Designing a nanobody against a bacterial DUF433 domain-containing protein

How can a binder cover a surface where oily and charged groups sit side by side? This site on a bacterial DUF433 domain-containing protein mixes both across its helices and loops, so a nanobody must displace water without stranding polar atoms. All structures and effects here are computed, and none has been tested experimentally.

Target sequence: MINLSTVAHRDPEILSGAVVFIGTRVPVNSLFDYLEAGESLEEFLRQFPSVQRQQVIEVLEAARESVTTDALAA

Starting nanobody: EVQLVESGGGVVQPGGSLRLSCAASGFTLRFAYMAWYRQAAGIERELIASIDLGSTTKYVDSVKGRFTISRDNSENTMYLQMNSLRAEDTGLYYCARLNVDTDEADYWGQGTLVTVSS

In silico complex, binder last:
Amino acid sequence: MINLSTVAHRDPEILSGAVVFIGTRVPVNSLFDYLEAGESLEEFLRQFPSVQRQQVIEVLEAARESVTTDALAA
Amino acid sequence: EVQLVESGGGVVQPGGSLRLSCAASGFTLRFAYMAWYRQAAGIERELIASIDLGSTTKYVDSVKGRFTISRDNSENTMYLQMNSLRAEDTGLYYCARLNVDTDEADYWGQGTLVTVSS
Repeated sequence: MINLSTVAHRDPEILSGAVVFIGTRVPVNSLFDYLEAGESLEEFLRQFPSVQRQQVIEVLEAARESVTTDALAA
Repeated sequence: EVQLVESGGGVVQPGGSLRLSCAASGFTLRFAYMAWYRQAAGIERELIASIDLGSTTKYVDSVKGRFTISRDNSENTMYLQMNSLRAEDTGLYYCARLNVDTDEADYWGQGTLVTVSS
């Protein structure tokens, strides 16, 4: 199980509490915006160099786990 | 390579309107933190409008209600619609891409001149 609290968090002082990568002010939503638009993970990292590749991988693994185990259980 | 190119500046009478364009290359403008700055003679550049990663717009009080920042994702272009122009709006207008972590501009265009004169 991927523990997102080590790679992402909310801070009410950052973007009105948007989920951001820890150590940055970059929203996790921006990663998904890039991927959904057909941009590569590498392009995202190039545009937001404060985000570490490992943080991105852990977010993606958490999304995979959520979709394959939890999200459809509603 | 990131490039920003402004256009649309010119001479206009008080009360007139102009629309500035900022064509971007080397990145997807839709997902970037972008801003317009202006610089009057003898004054440092000032931030006047911004659009953040969530598409929330902000304006300084001196332009609020008169200027509108927007973007056209299909053209990878940002705009500044300037209405009700005043003499104090005269200056060099820059588009910029902001670093979300520092709120400082990492990339600048070369600027487009707006002159408001009677």

Residues are numbered sequentially along each chain, not by an antibody scheme. Every mutation is in the nanobody, whose binding loops are CDR1, CDR2 and CDR3. Each variant is compared with the parent sequence, the best design so far, which stays in place unless a variant improves on it.

1. Problem: The starting nanobody has no reliable placement on the target, so D101 in CDR3 has no assignable partners. What does D101H do? Solution: The mutation is computed to be unfavorable. Histidine replaces a negative charge with a mostly neutral ring, but the placement stays uncertain and no contact explains the loss.

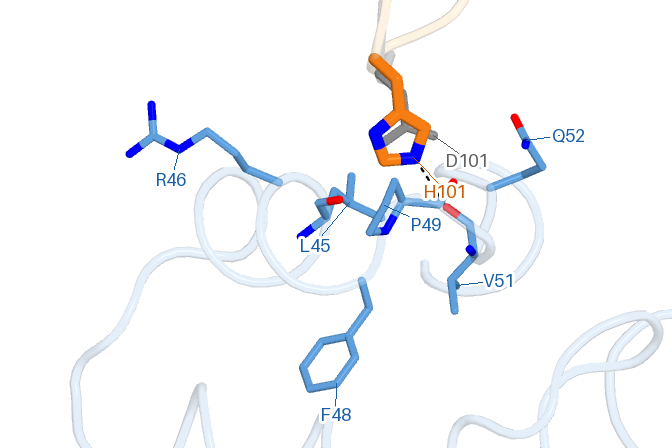
D101H near target R46, F48 and P49, with the old binder laid onto the new pose, the old side chain gray, the new one orange and target residues blue. These views use one predicted model apiece and draw its polar contacts as dashes; some don't hold up in repeat predictions, and the text doesn't count them.

2. Problem: What follows from pairing F27R in CDR1 with D101Q, when neither original residue has defined contacts? Solution: The modelled interaction gets weaker. The complex is still unresolved, and the effect of trading an aromatic ring for a cation cannot be separated from that of removing the acid.

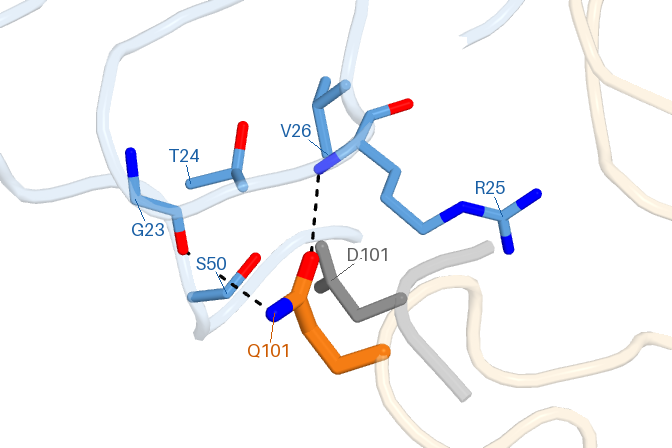
D101Q beside target T24, R25 and S50.

3. Problem: D101N keeps the size of the unplaced aspartate and removes its charge. Does so small a change matter? Solution: It does, and the computed effect is unfavorable. This hints that the charge is useful, though there is no dependable geometry to show why.

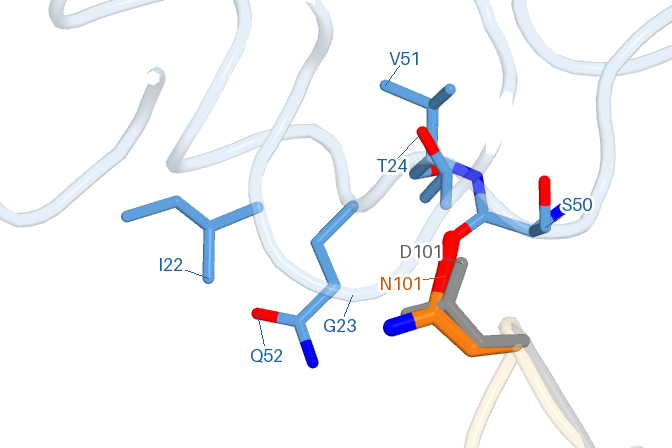
D101N near target T24, S50 and V51, with the old binder laid onto the new pose.

4. Problem: F31K makes a CDR1 aromatic residue positive, while D101W puts a large ring in CDR3. With no partners established for either old residue, what happens? Solution: The pair weakens the modelled interaction. The nanobody again finds no trustworthy position, and either mutation could be responsible.

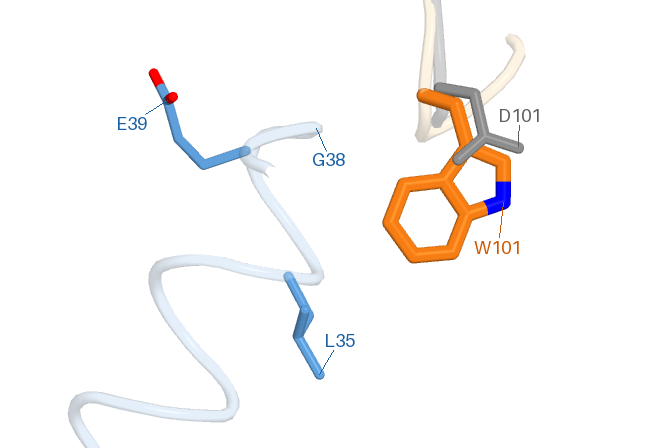
D101W near target L35, G38 and E39, with the old binder laid onto the new pose.

5. Problem: G54 in CDR2 has no side chain and no known partner. How does G54V fare? Solution: The modelled interaction gets stronger, and G54V enters the parent sequence. The nanobody now takes a defined position, with V54 resting against target L15. Burying these two aliphatic groups together probably helps anchor the loop.

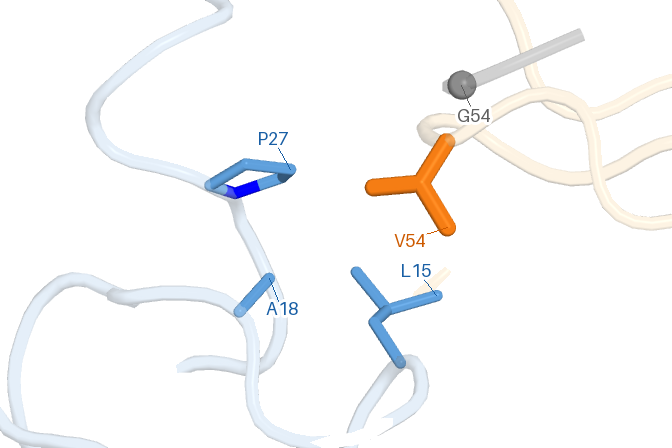
G54V with target L15, A18 and P27.

6. Problem: V100 in CDR3 lies against target R25 and V26, and its backbone hydrogen-bonds to that arginine. What is the effect of V100D? Solution: It is computed to be strongly unfavorable, and the defined placement disappears. An arginine nearby does not guarantee a salt bridge. The acid plausibly lands in nonpolar surroundings, where shedding its water is costly.

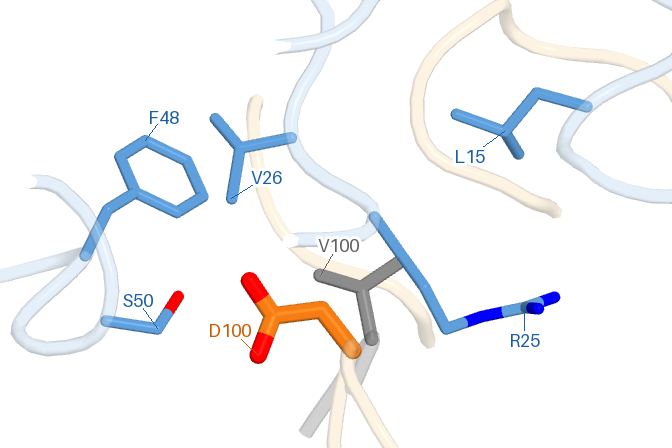
V100D with target R25, V26 and F48.

7. Problem: Take the same valine, in contact with target R25 and V26. What is the effect of V100P? Solution: The modelled interaction becomes much stronger, and V100P is carried forward. Proline keeps the backbone hydrogen bond to target R25 and now leans on target F48. Its ring suits an aromatic neighbor and restricts the backbone, which may hold CDR3 in a useful shape.

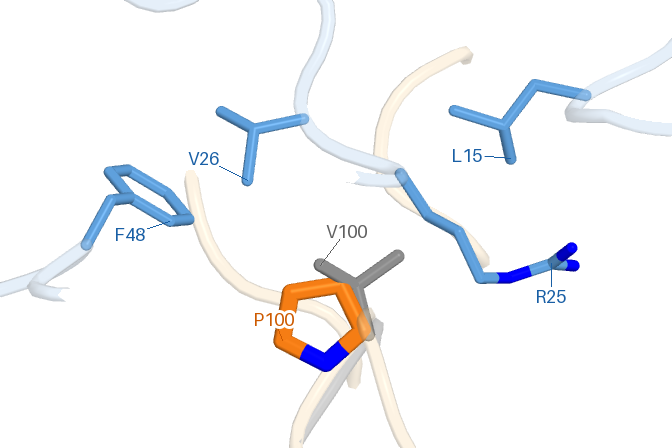
V100P with target R25, V26 and F48.

8. Problem: D101 now sits against target T24 and hydrogen-bonds to target S50 and the backbone of target R25. How does D101Q compare? Solution: The computed result is unfavorable. Glutamine retains both hydrogen bonds and adds packing against target R25 and S50, so missing contacts are not the explanation. A neutral amide may be a poorer acceptor here than a carboxylate.

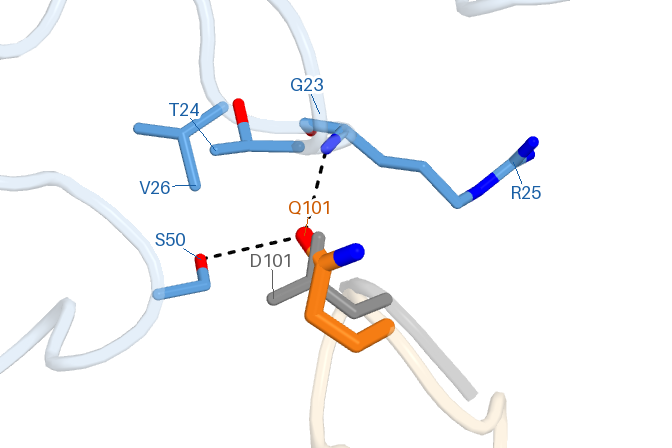
D101Q with target T24, R25 and S50.

9. Problem: What if D101Y offers a phenol in place of the acid that meets target T24, R25 and S50? Solution: The modelled interaction gets far weaker, and the nanobody can no longer be placed reliably. Tyrosine can form hydrogen bonds, but it lacks the charge, and its rigid ring is probably too bulky for this polar niche.

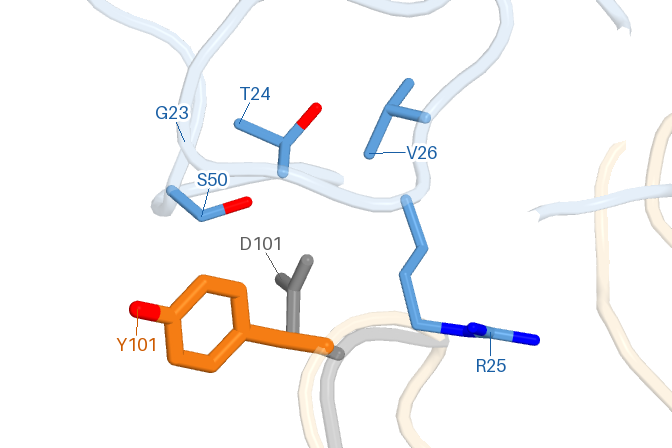
D101Y with target T24, R25 and S50.

10. Problem: In CDR1, T28 hydrogen-bonds to target E39, while A32 has no consistent partner. What comes of T28I with A32H? Solution: The combination is computed to be favorable, and both join the parent sequence. I28 packs against target E39, and H32 hydrogen-bonds to target Y34 while contacting target Q47 and F48. The nanobody's G26 backbone also gains a hydrogen bond to target Q47. Histidine may fill space that alanine leaves empty, but neither mutation can be credited alone.

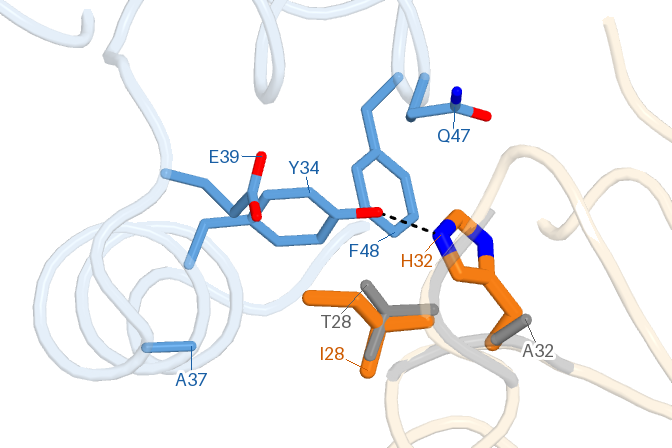
T28I and A32H with target Y34, E39, Q47 and F48.

11. Problem: G26 in CDR1 bonds through its backbone to target Q47. Does G26S make a difference? Solution: The modelled interaction is essentially unchanged, so glycine stays. Serine only grazes target E43, R46 and Q47. The backbone hydrogen bond disappears without evident cost, suggesting that it contributes little.

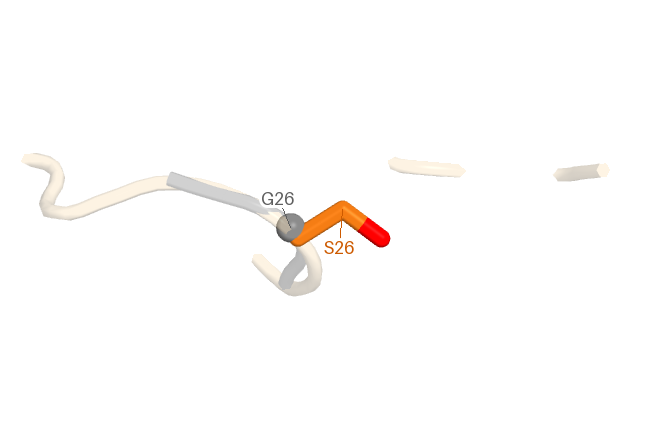
G26S, with no target residue close enough to be drawn.

12. Problem: F27 brushes target Q47, and V54 rests on target L15. What do F27D and V54M do together? Solution: They are computed to be unfavorable. Methionine keeps target L15 and also reaches target A18, P27 and N29, but D27 has no lasting contact and the nanobody's G26 hydrogen bond is lost. Removing the phenyl ring may unsettle CDR1, although methionine could carry its own cost. Touching more of the target is not automatically a gain.

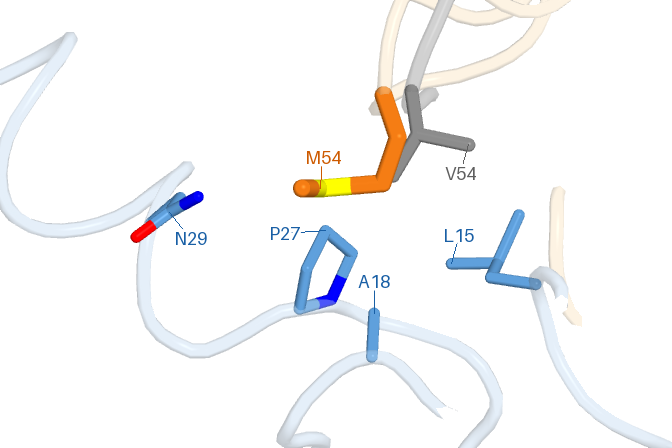
V54M with target L15, A18, P27 and N29.

13. Problem: F31 covers target D33, Y34 and A37, while H32 engages target Y34, Q47 and F48. How does F31V with H32V fare? Solution: The modelled interaction weakens sharply, leaving no dependable arrangement of the two proteins. Short, branched valines probably cannot span the helical surface as the rings do, and their side chains cannot hydrogen-bond. Each mutation's share of the loss is unknown.

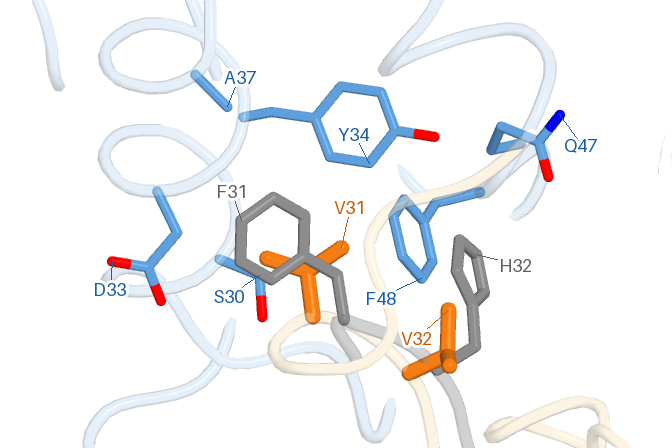
F31V and H32V with target D33, Y34, A37, Q47 and F48.

14. Problem: L53 in CDR2 nestles against target P27 and F48. What happens with the similarly branched side chain of L53D? Solution: The mutation is computed to be highly unfavorable. The new acid sits near target D33, and nanobody D52 and V54 both leave target L15, which nanobody Y33 now touches. Charge repulsion and the loss of hydrophobic packing probably combine to displace the loop.

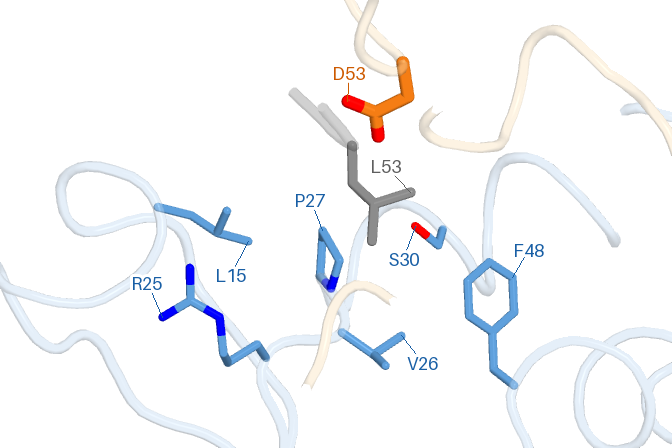
L53D with target L15, P27 and F48.

15. Problem: H32 bonds to target Y34 and packs against target Q47 and F48. In the present parent sequence, P100 only skims target R25, V26 and F48. What do H32L and P100V bring? Solution: The modelled interaction is much weaker. Leucine makes only glancing contact with histidine's partners, while valine packs against target R25 and bonds to it through the backbone. Nanobody F27 settles onto target Q47 as G26 loses its bond there. Losing histidine's hydrogen bond, proline's rigidity or both may outweigh the new contacts.

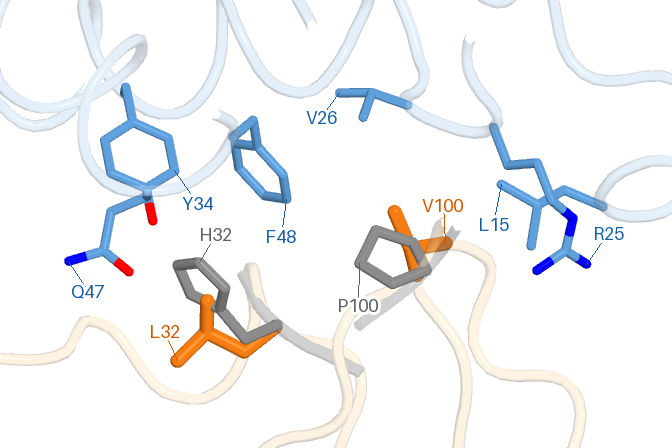
H32L and P100V with target R25, Y34, Q47 and F48.

16. Problem: F27 has only a light contact with target Q47. What does F27L change? Solution: The computed effect is unfavorable. Leucine touches that glutamine just as lightly, and the nanobody's G26 hydrogen bond is lost. Since G26S gives up that bond without penalty, the contacts explain little. The phenyl ring may instead support the shape of CDR1 from within.

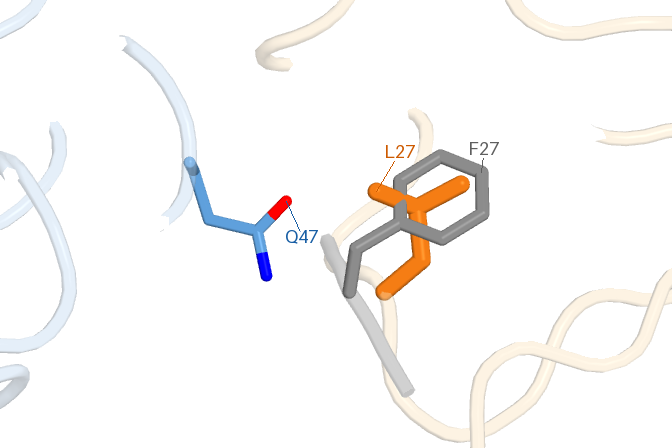
F27L with target Q47.

17. Problem: G26 bonds to target Q47, and I28 lies against target E39. Where do G26A and I28P lead? Solution: The pair is computed to be about neutral and is not carried forward. Alanine brushes target E43 and Q47, while proline packs against target Y34. This stretch of CDR1 seems tolerant, though opposing effects could cancel.

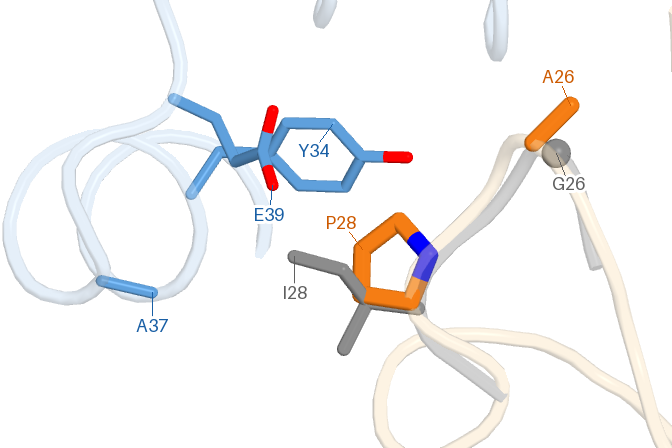
G26A and I28P with target Y34, A37 and E39.

18. Problem: I28 contacts target E39, and P100 lightly touches target R25, V26 and F48. What results from I28L with P100L? Solution: The modelled interaction weakens greatly. L28 meets target Y34 and E39, while L100 packs against target V26 and F48 and makes a backbone hydrogen bond to target R25. Elsewhere in the nanobody, F31 loses target A37 and V54 loses target L15. A bulkier, less constrained residue at 100 may shift the whole binder, but I28L could also contribute.

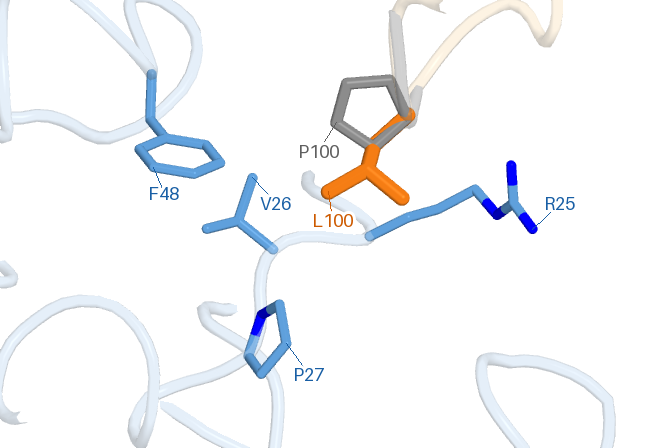
P100L with target R25, V26, P27 and F48.

19. Problem: D101 touches target T24 and bonds to target S50 and the backbone of target R25. What does the extra methylene of D101E do? Solution: The modelled interaction stays about level, and aspartate is retained. Glutamate keeps both hydrogen bonds and packs against all three residues. Glutamine makes the same contacts yet fares worse, which suggests that charge matters more here than exact length.

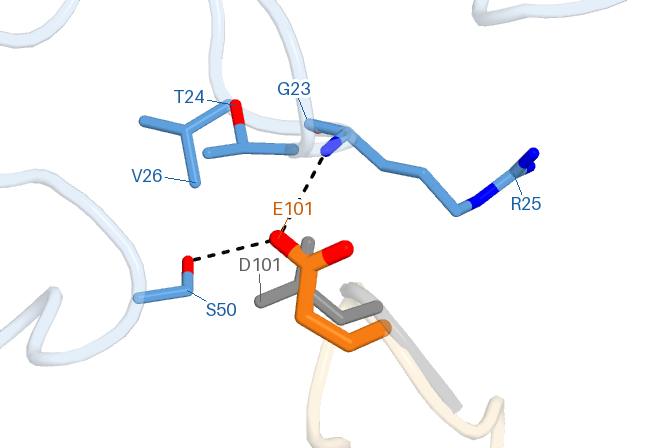
D101E with target T24, R25 and S50.

The best design overall is variant 10, which carries T28I, A32H, G54V and V100P. Its modelled interaction is far stronger than that of the starting nanobody, and its interface is predicted with confidence.

Final sequence: EVQLVESGGGVVQPGGSLRLSCAASGFILRFHYMAWYRQAAGIERELIASIDLVSTTKYVDSVKGRFTISRDNSENTMYLQMNSLRAEDTGLYYCARLNPDTDEADYWGQGTLVTVSS

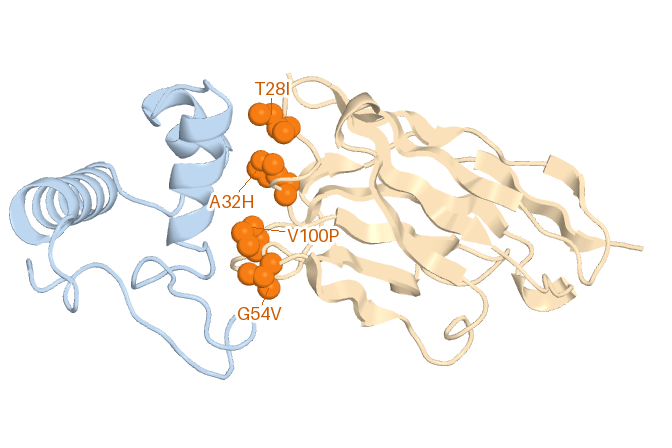
The final complex, with the target pale blue, the binder pale orange and side chains that differ from the start as orange spheres.

What, then, does this target want from a binder? In CDR2, the predictions favor aliphatic side chains, with L53 against target P27 and F48, and V54 joining D52 on target L15. In CDR3, they favor proline at 100 and either acid at 101, bonded to target S50 and the backbone of target R25. Nanobody R97 also hydrogen-bonds to target Q47, though no variant tests it.

In CDR1, the predictions favor rings: F31 on the target helix bearing D33, Y34 and A37, H32 bonded to target Y34, and F27 as a possible internal support. The evidence for 31 and 32 comes only from paired mutations, and positions 26 and 28 appear more forgiving. The changes to avoid, by these predictions, are aspartate at 53 or 100, an uncharged residue at 101, and replacement of the CDR1 rings or the proline at 100, even when the variant gains contacts.